# Binding the strands and flanking helix of a family A glycosyltransferase

A lone tryptophan lines a hydrophobic pocket in the target, a glycosyltransferase family A protein from unclassified Gammaproteobacteria. An 86-residue minibinder reaches this site with a strand and two helices. Every structure and outcome here is a prediction, and none draws on binding measurements.

Target sequence: MTYKYKITHLNEFFYDFKIKLFKKQIFKLPYKSYSTYTIVSAVYNVEKYLDDFFTSIINQSIEFEKSIFLIMVDDGSTDNSANIIKRYQKLYPNNITYIYKENGGQASARNLGLKYVKTTWVTFADPDDFLDKDFFKNIDIEVSKNKNLAMLSANIIFY

Starting binder: MKEEIMKKLLKKVPELSEEVKQEFLEKEPITRENLTEAYDEMQLAVIDLFAEEHFEEEDREEAREFLIEAQKDGKVSKTLFFVKLN

Backbone model:
């Protein structure tokens, strides 16, 4: 399984903006996030996808522990999904939140998760998504440049 | 139609223009209470644009229905929206 993504809205312009003109010596410091982000994810019988999902987000080039938070709402799964999520929660207890609810559909799970969002920015990502290493870095760069932004979008390209 | 749709989805997903994004923000202020519905509406708008760009009018409804179902399975390209909450 091969994943790639391309930010194809505002960030496509920046993605095509070549970095050959950057002052390379000025930006040797580790990247530090400008903002914080919460992913709300509705979970239903997705045990096969969760390891890829979590690893793609934990390994983001932006510093995960300071900038990215996951609210995983289990919509009544009957497979090993809950145990897998709780394993990652033990590794990152300040970043990953597990919430159980009886099955009620994706919208009900998302609405429950939104009650726990504490960050400025929120998105919905599905547990079978796989994010490129720089996905959040590119989002954070755009957010830092446009302080009056209320919304932005980015594409995940599946191969 | 399945294979044709999948080939087109793998290459790119159209994105909403800034004008359309602004219309969503102005028509219905996004809050915690309506975010889930607004998010779904934005994703449907992207699906509609994709179907309009890649399929003749007679095939668009079938393409839309397929895309909606395919996104539930996580096997197709999609757009994520980031929304600022207060």

Each step swaps binder residues in the best design so far and is compared with that design. The contact partners named are always the target's.

## The first helix

Step 1 makes the swaps L10K and K12E. L10 rests against target Y159, while K12 has no stable partner. The result is superior by the score, and both swaps stay. K10 still meets Y159, E12 stays free, and binder V13 gains I157. Lysine's long hydrocarbon stem can plausibly stand in for leucine, but neither swap can be credited alone.

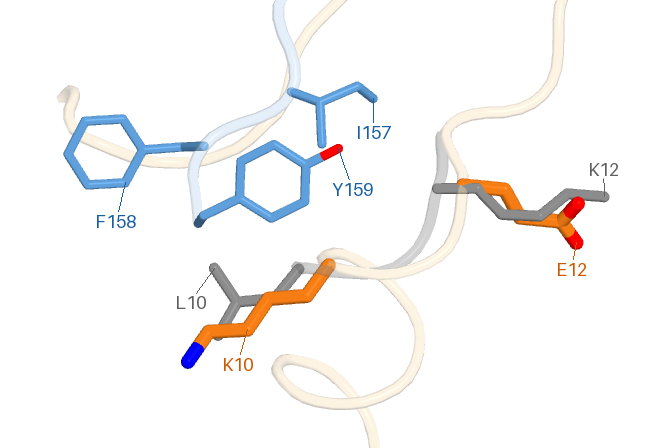
L10K and K12E near target I157, F158 and Y159, with old side chains gray, new ones orange and target residues blue. Only one of the repeated predictions is pictured each time, with dashes for its possible hydrogen bonds; the description keeps to bonds found in a majority of the models.

## The strand beside target M151

Step 2 combines D40S and M42F in the second helix with V83T in the strand. D40 forms a salt bridge with target R110, M42 and V83 touch M151, and V83 pairs its backbone with V122. This design is predicted to bind worse and is dropped. The pose shifts, S40 loses the bridge, F42 adds Y5, and T83 keeps only the backbone bond. Polar threonine may suit the methionine less well than valine does.

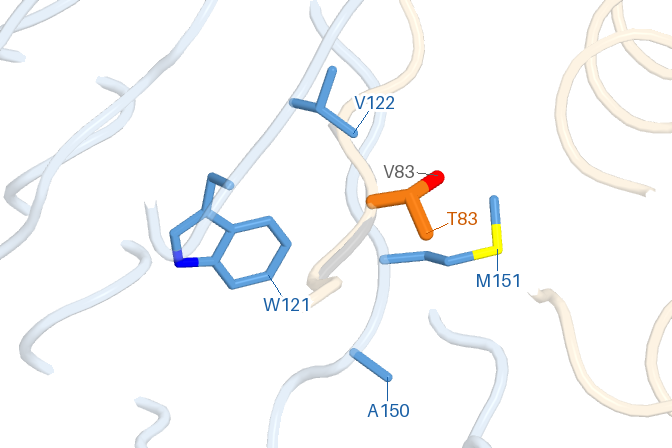
V83T beside target V122 and M151.

Step 3 tries V83A and K84S. V83 lies against target M151, and K84 against T120, W121 and A150. By the score the pair is far inferior, and it is discarded. Both backbone bonds survive, but A83 loses M151 and S84 loses T120, suggesting that strand pairing needs support from larger side chains.

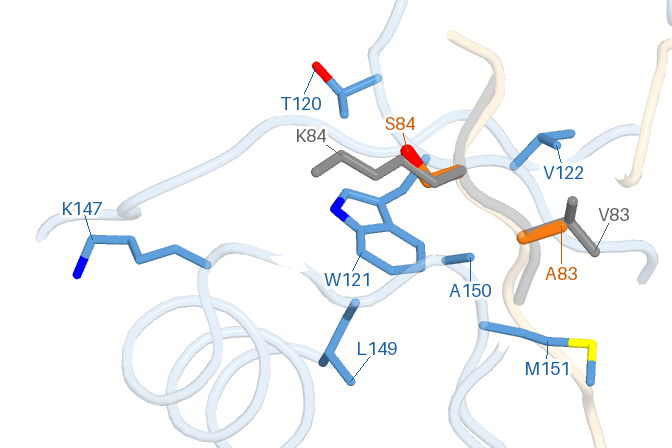
V83A and K84S among target T120, W121, A150 and M151.

## The target's S153 to F158 stretch

Step 4 brings V13L and S77A. Both old residues touch target I157; V13 also contacts and hydrogen-bonds to N155, and S77 bonds to the F158 backbone. Predicted binding is better, so both are kept. L13 rests on N155 without the bond, A77 only grazes I156 and F158, and binder K10, K21 and K78 gain packing. That wider fit may outweigh the lost hydrogen bonds.

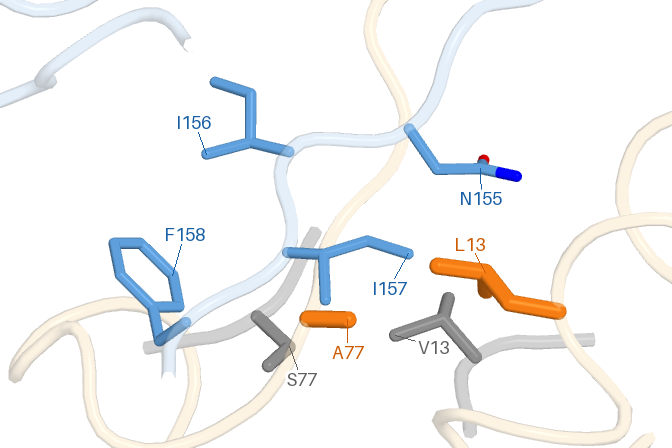
V13L and S77A along target N155 to F158.

Step 5 joins E18L, R32V and Y39V. E18 brushes target S153, R32 bonds to the L114 and V117 backbones, and Y39 lies on F124, bonding to its backbone and to T123. The trio is predicted to bind far worse and is rejected. In a shifted pose, L18 bonds to S153 through its backbone, while both valines lack the old hydrogen bonds. Losing tyrosine's reach and hydroxyl is one possible cause.

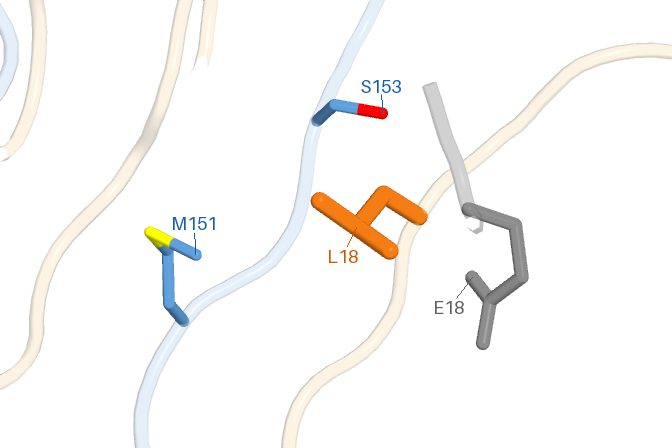
E18L near target M151 and S153.

Step 6 introduces K10L, G74D and F81S. K10 touches target I157, G74 skims F158, and the F81 ring covers S153. The design is far inferior by the score and is set aside. L10 moves to N155, D74 finds no partner, and S81 trades packing for a hydrogen bond to S153. The missing ring may matter, as may an acid placed near target D128 and D129.

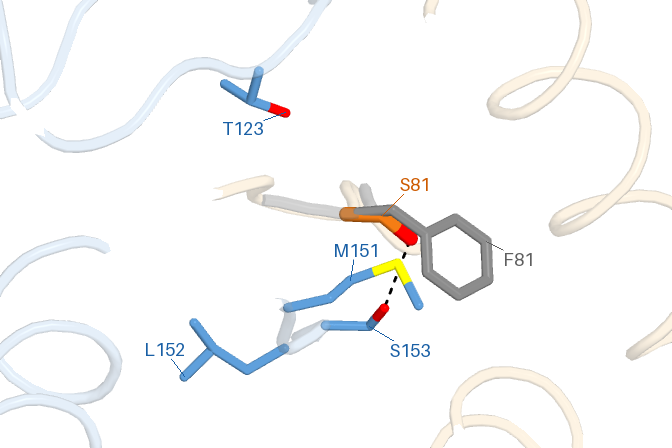
F81S beside target T123 and S153.

Step 7 makes L9F, E19K and G74K. L9 and E19, in the first helix, have no lasting contacts, and loop residue G74 just reaches target F158. This version is predicted to bind better, and all three swaps carry forward. F9 and K19 remain free, while K74 lies against F158 and forms salt bridges with D128 and D129. Charge pairing is a likely contributor, though it is not tested alone.

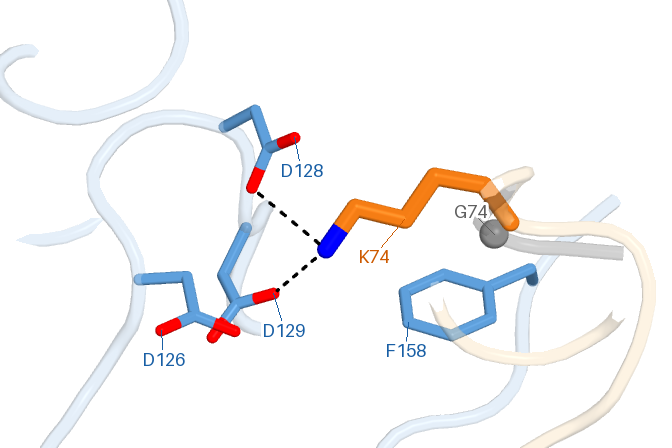
G74K with target D126, D128, D129 and F158.

## The helical flank and the central strand

Step 8 pairs R32E with L35M. R32 bonds to the backbones of target L114 and V117, and L35 sits against L114 and F124. The score is about level, and neither is adopted. E32 merely rests on L114, M35 adds V122 and T123, and binder V83 loses M151. Broader methionine packing may offset the losses.

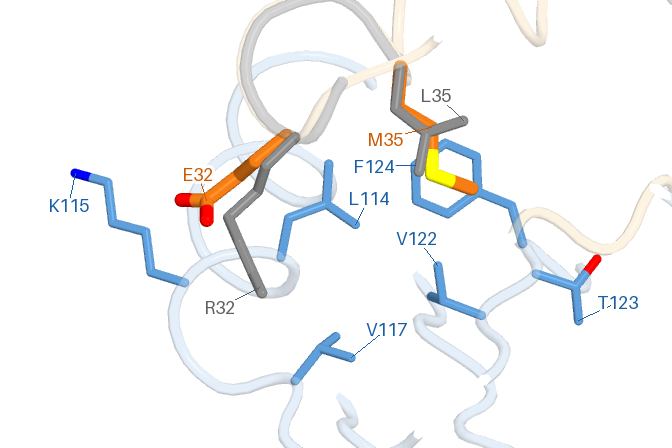
R32E and L35M near target L114, V117, V122 and F124.

Step 9 tests K78T and N86E. K78 bridges to target D126 and D129, and N86 bonds to the T119 and T120 backbones. Predicted binding hardly changes, so the best design so far stands. T78 loses both bridges but keeps its packing and backbone bond to I156, and E86 disengages. A new backbone bond from binder V76 to F158 may compensate.

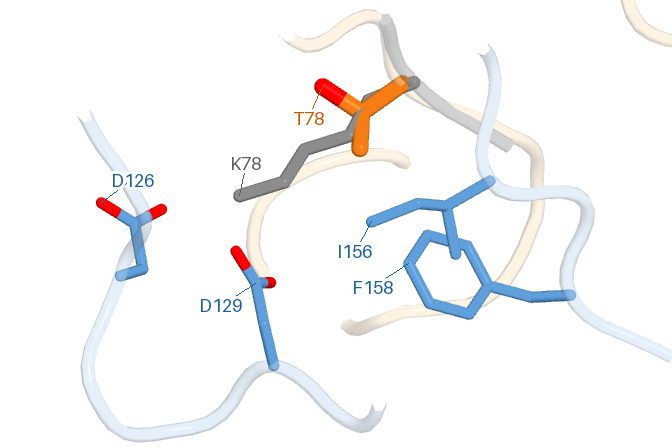
K78T with target D126, D129, I156 and F158.

Step 10 applies R32N and L80M. R32 holds the backbone at target L114 and V117, while L80 nestles among A125, F135 and I156. Neither superior nor inferior by the score, the pair is left behind. N32 only brushes L114, and M80 exchanges A125 for T123. Another flexible hydrophobic side chain apparently fits here.

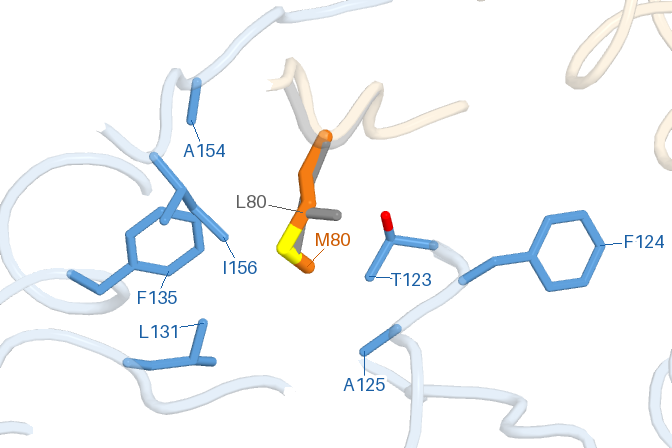
L80M among target T123, A125, F135 and I156.

In step 11 the swaps are K21I and D40E. K21 lies along target M151 and L152, and D40 pairs with R110. The design is predicted to bind about equally well and is not retained. I21 adds S153, while E40 loses the bridge despite keeping the charge. Either that bridge is worth little or the added packing balances it.

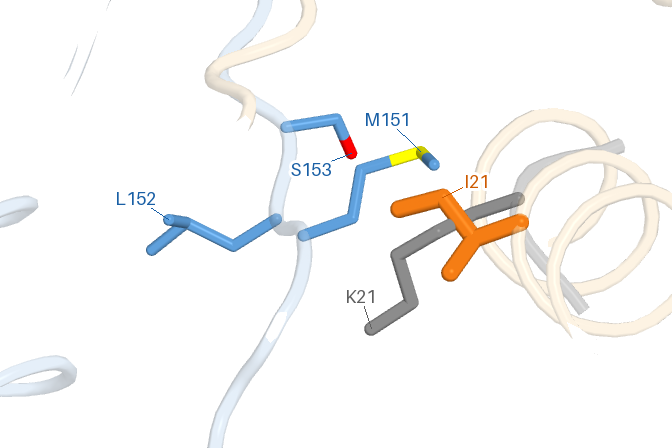
K21I beside target M151, L152 and S153.

Step 12 installs P14Y, D40W and K84W. P14 grazes target N155, D40 bridges to R110, and K84 touches T120, W121 and A150 while bonding to the K147 backbone. The outcome is inferior by the score, and the swaps are dropped. Y14 adds nothing, W40 has no partner, and W84 keeps the packing but loses K147. The added bulk seems to find no new surface to cover.

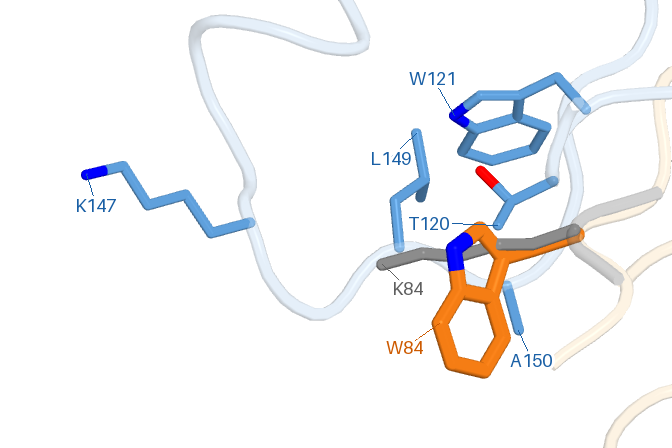
K84W near target T120, W121, K147 and A150.

## The loop entering the strand and its neighbours

Step 13 tries K74Y and A77L. K74 bridges to target D128 and D129, and A77 touches I157. Binding is predicted to be worse, so neither stays. Y74 has no stable contact, although L77 adds a backbone bond to I156 and binder K75 picks up D128. These gains probably fall short of replacing K74.

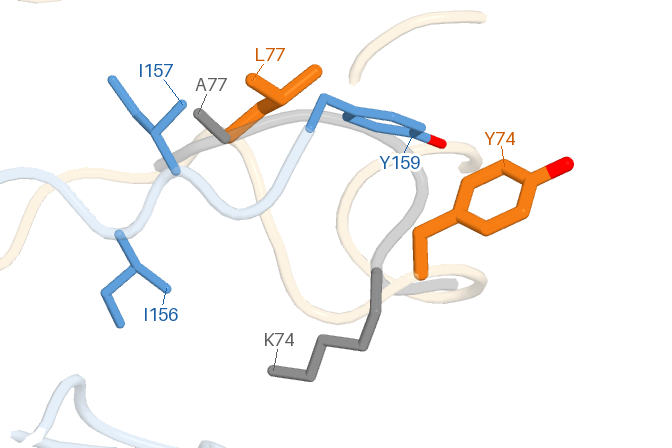
K74Y and A77L near target I156, I157 and Y159, with the old binder overlaid on the new pose.

Step 14 combines L25W and T79H. L25 contacts target M151, while T79 touches S153 and hydrogen-bonds to N155. Far inferior by the score, this design is discarded. W25 moves to A150, H79 meets N155 without the bond, and binder K78 and L80 each lose some packing. The larger side chains may disturb how the strand sits.

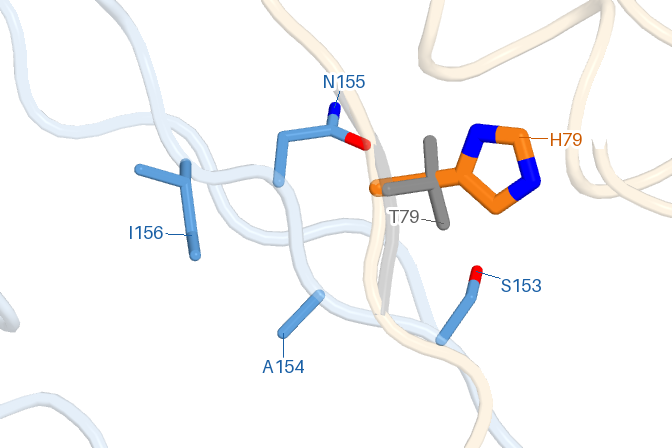
T79H along target S153 to I156.

Step 15 makes T36M and K74Q. T36 sits among target A107, R110, N111 and F124, bonding to N111, and K74 pairs with D128 and D129. The variant is predicted to bind worse and is not kept. M36 retains the packing without the bond, and Q74 replaces salt bridges with hydrogen bonds. The lost hydroxyl, the lost charge or both could be responsible.

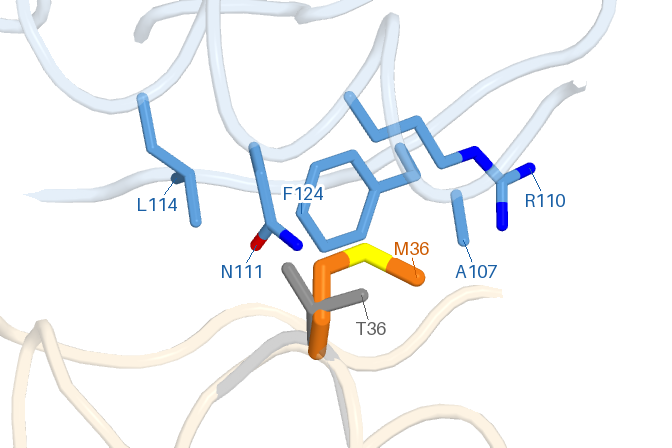
T36M among target A107, R110, N111 and F124, with the old binder overlaid on the new pose.

Step 16 brings R32Q and K78M. R32 bonds to target L114 and V117, and K78 bridges to D126 and D129. The score barely moves, leaving the best design so far in place. Q32 rests on L114, and M78 keeps F158 and the I156 backbone bond. Neither positive charge appears essential.

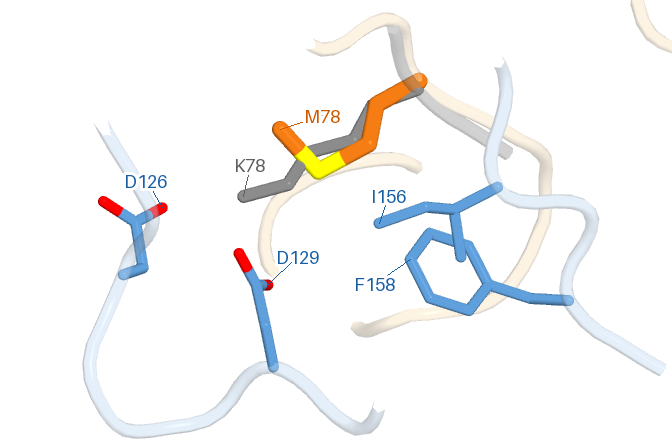
K78M with target D126, D129, I156 and F158.

Step 17 changes the strand with L80P and F81V. L80 touches target A125, F135 and I156, and F81 covers S153. The pair is inferior by the score and is rejected. P80 keeps its backbone bond to A154 but loses A125, V81 turns to M151, and binder Y39 loses its bond to F124. The smaller side chains probably fill the site less well.

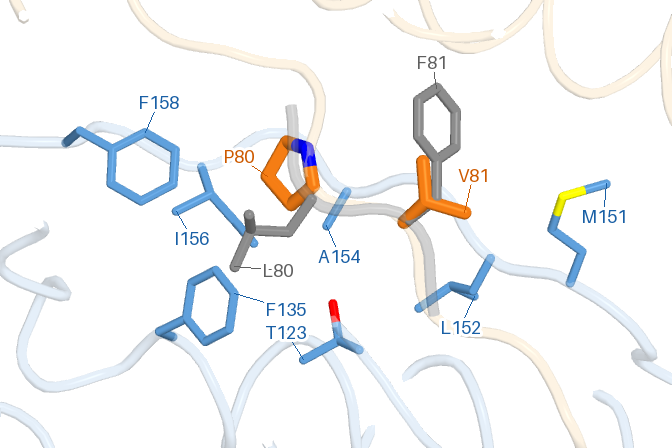
L80P and F81V among target F135, M151, A154 and I156.

Step 18 couples K74Y with F81L. K74 bridges to target D128 and D129, and F81 lies on S153. Predicted binding is far worse, and both are dropped. Y74 hydrogen-bonds to the two aspartates, L81 shifts to M151, and binder L80 and V83 lose packing. A neutral hydroxyl may be a poor substitute for the charge, or leucine for the ring.

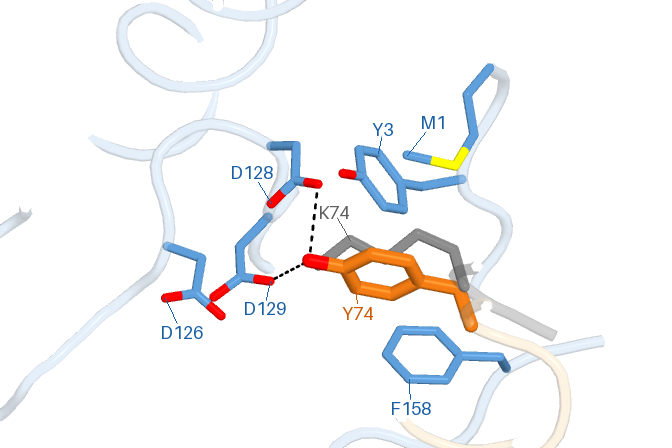
K74Y near target D126, D128, D129 and F158.

## The whole interface

The best design overall comes from step 7 and carries L9F, L10K, K12E, V13L, E19K, G74K and S77A. It is far superior to the start by the score, and its interface is predicted with confidence.

Final binder: MKEEIMKKFKKELPELSEKVKQEFLEKEPITRENLTEAYDEMQLAVIDLFAEEHFEEEDREEAREFLIEAQKDKKVAKTLFFVKLN

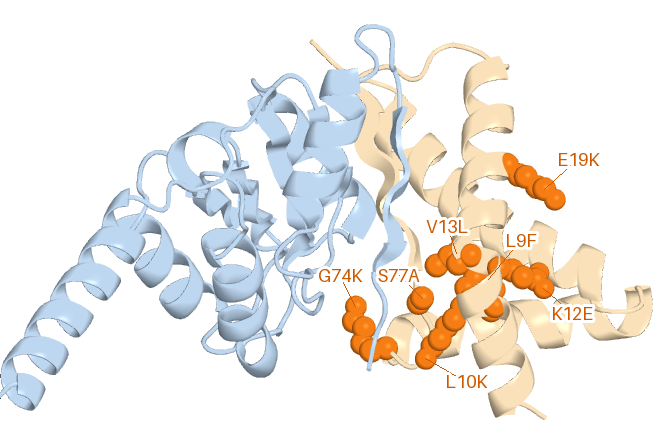
The final complex, with the target pale blue, the binder pale orange and side chains that differ from the start as orange spheres.

The predictions favor a binder whose residues 78 to 85 pair with the target backbone on both sides. Binder F82, never swapped, fills the pocket around target W121, F135 and F136. Around it, the favored binder residues are leucine or methionine at 80, phenylalanine at 81, valine at 83 and lysine at 84. Hydrogen-bonding side chains appear to suit 36, 39 and 79, and a lysine at 74 complements target D128 and D129.

Binder positions 32 and 78 seem tolerant. The predictions argue against removing the positive charge at 74, shrinking the strand's packing side chains or adding bulky rings at 25 and 79, although each of these lessons rests on swaps made in combination.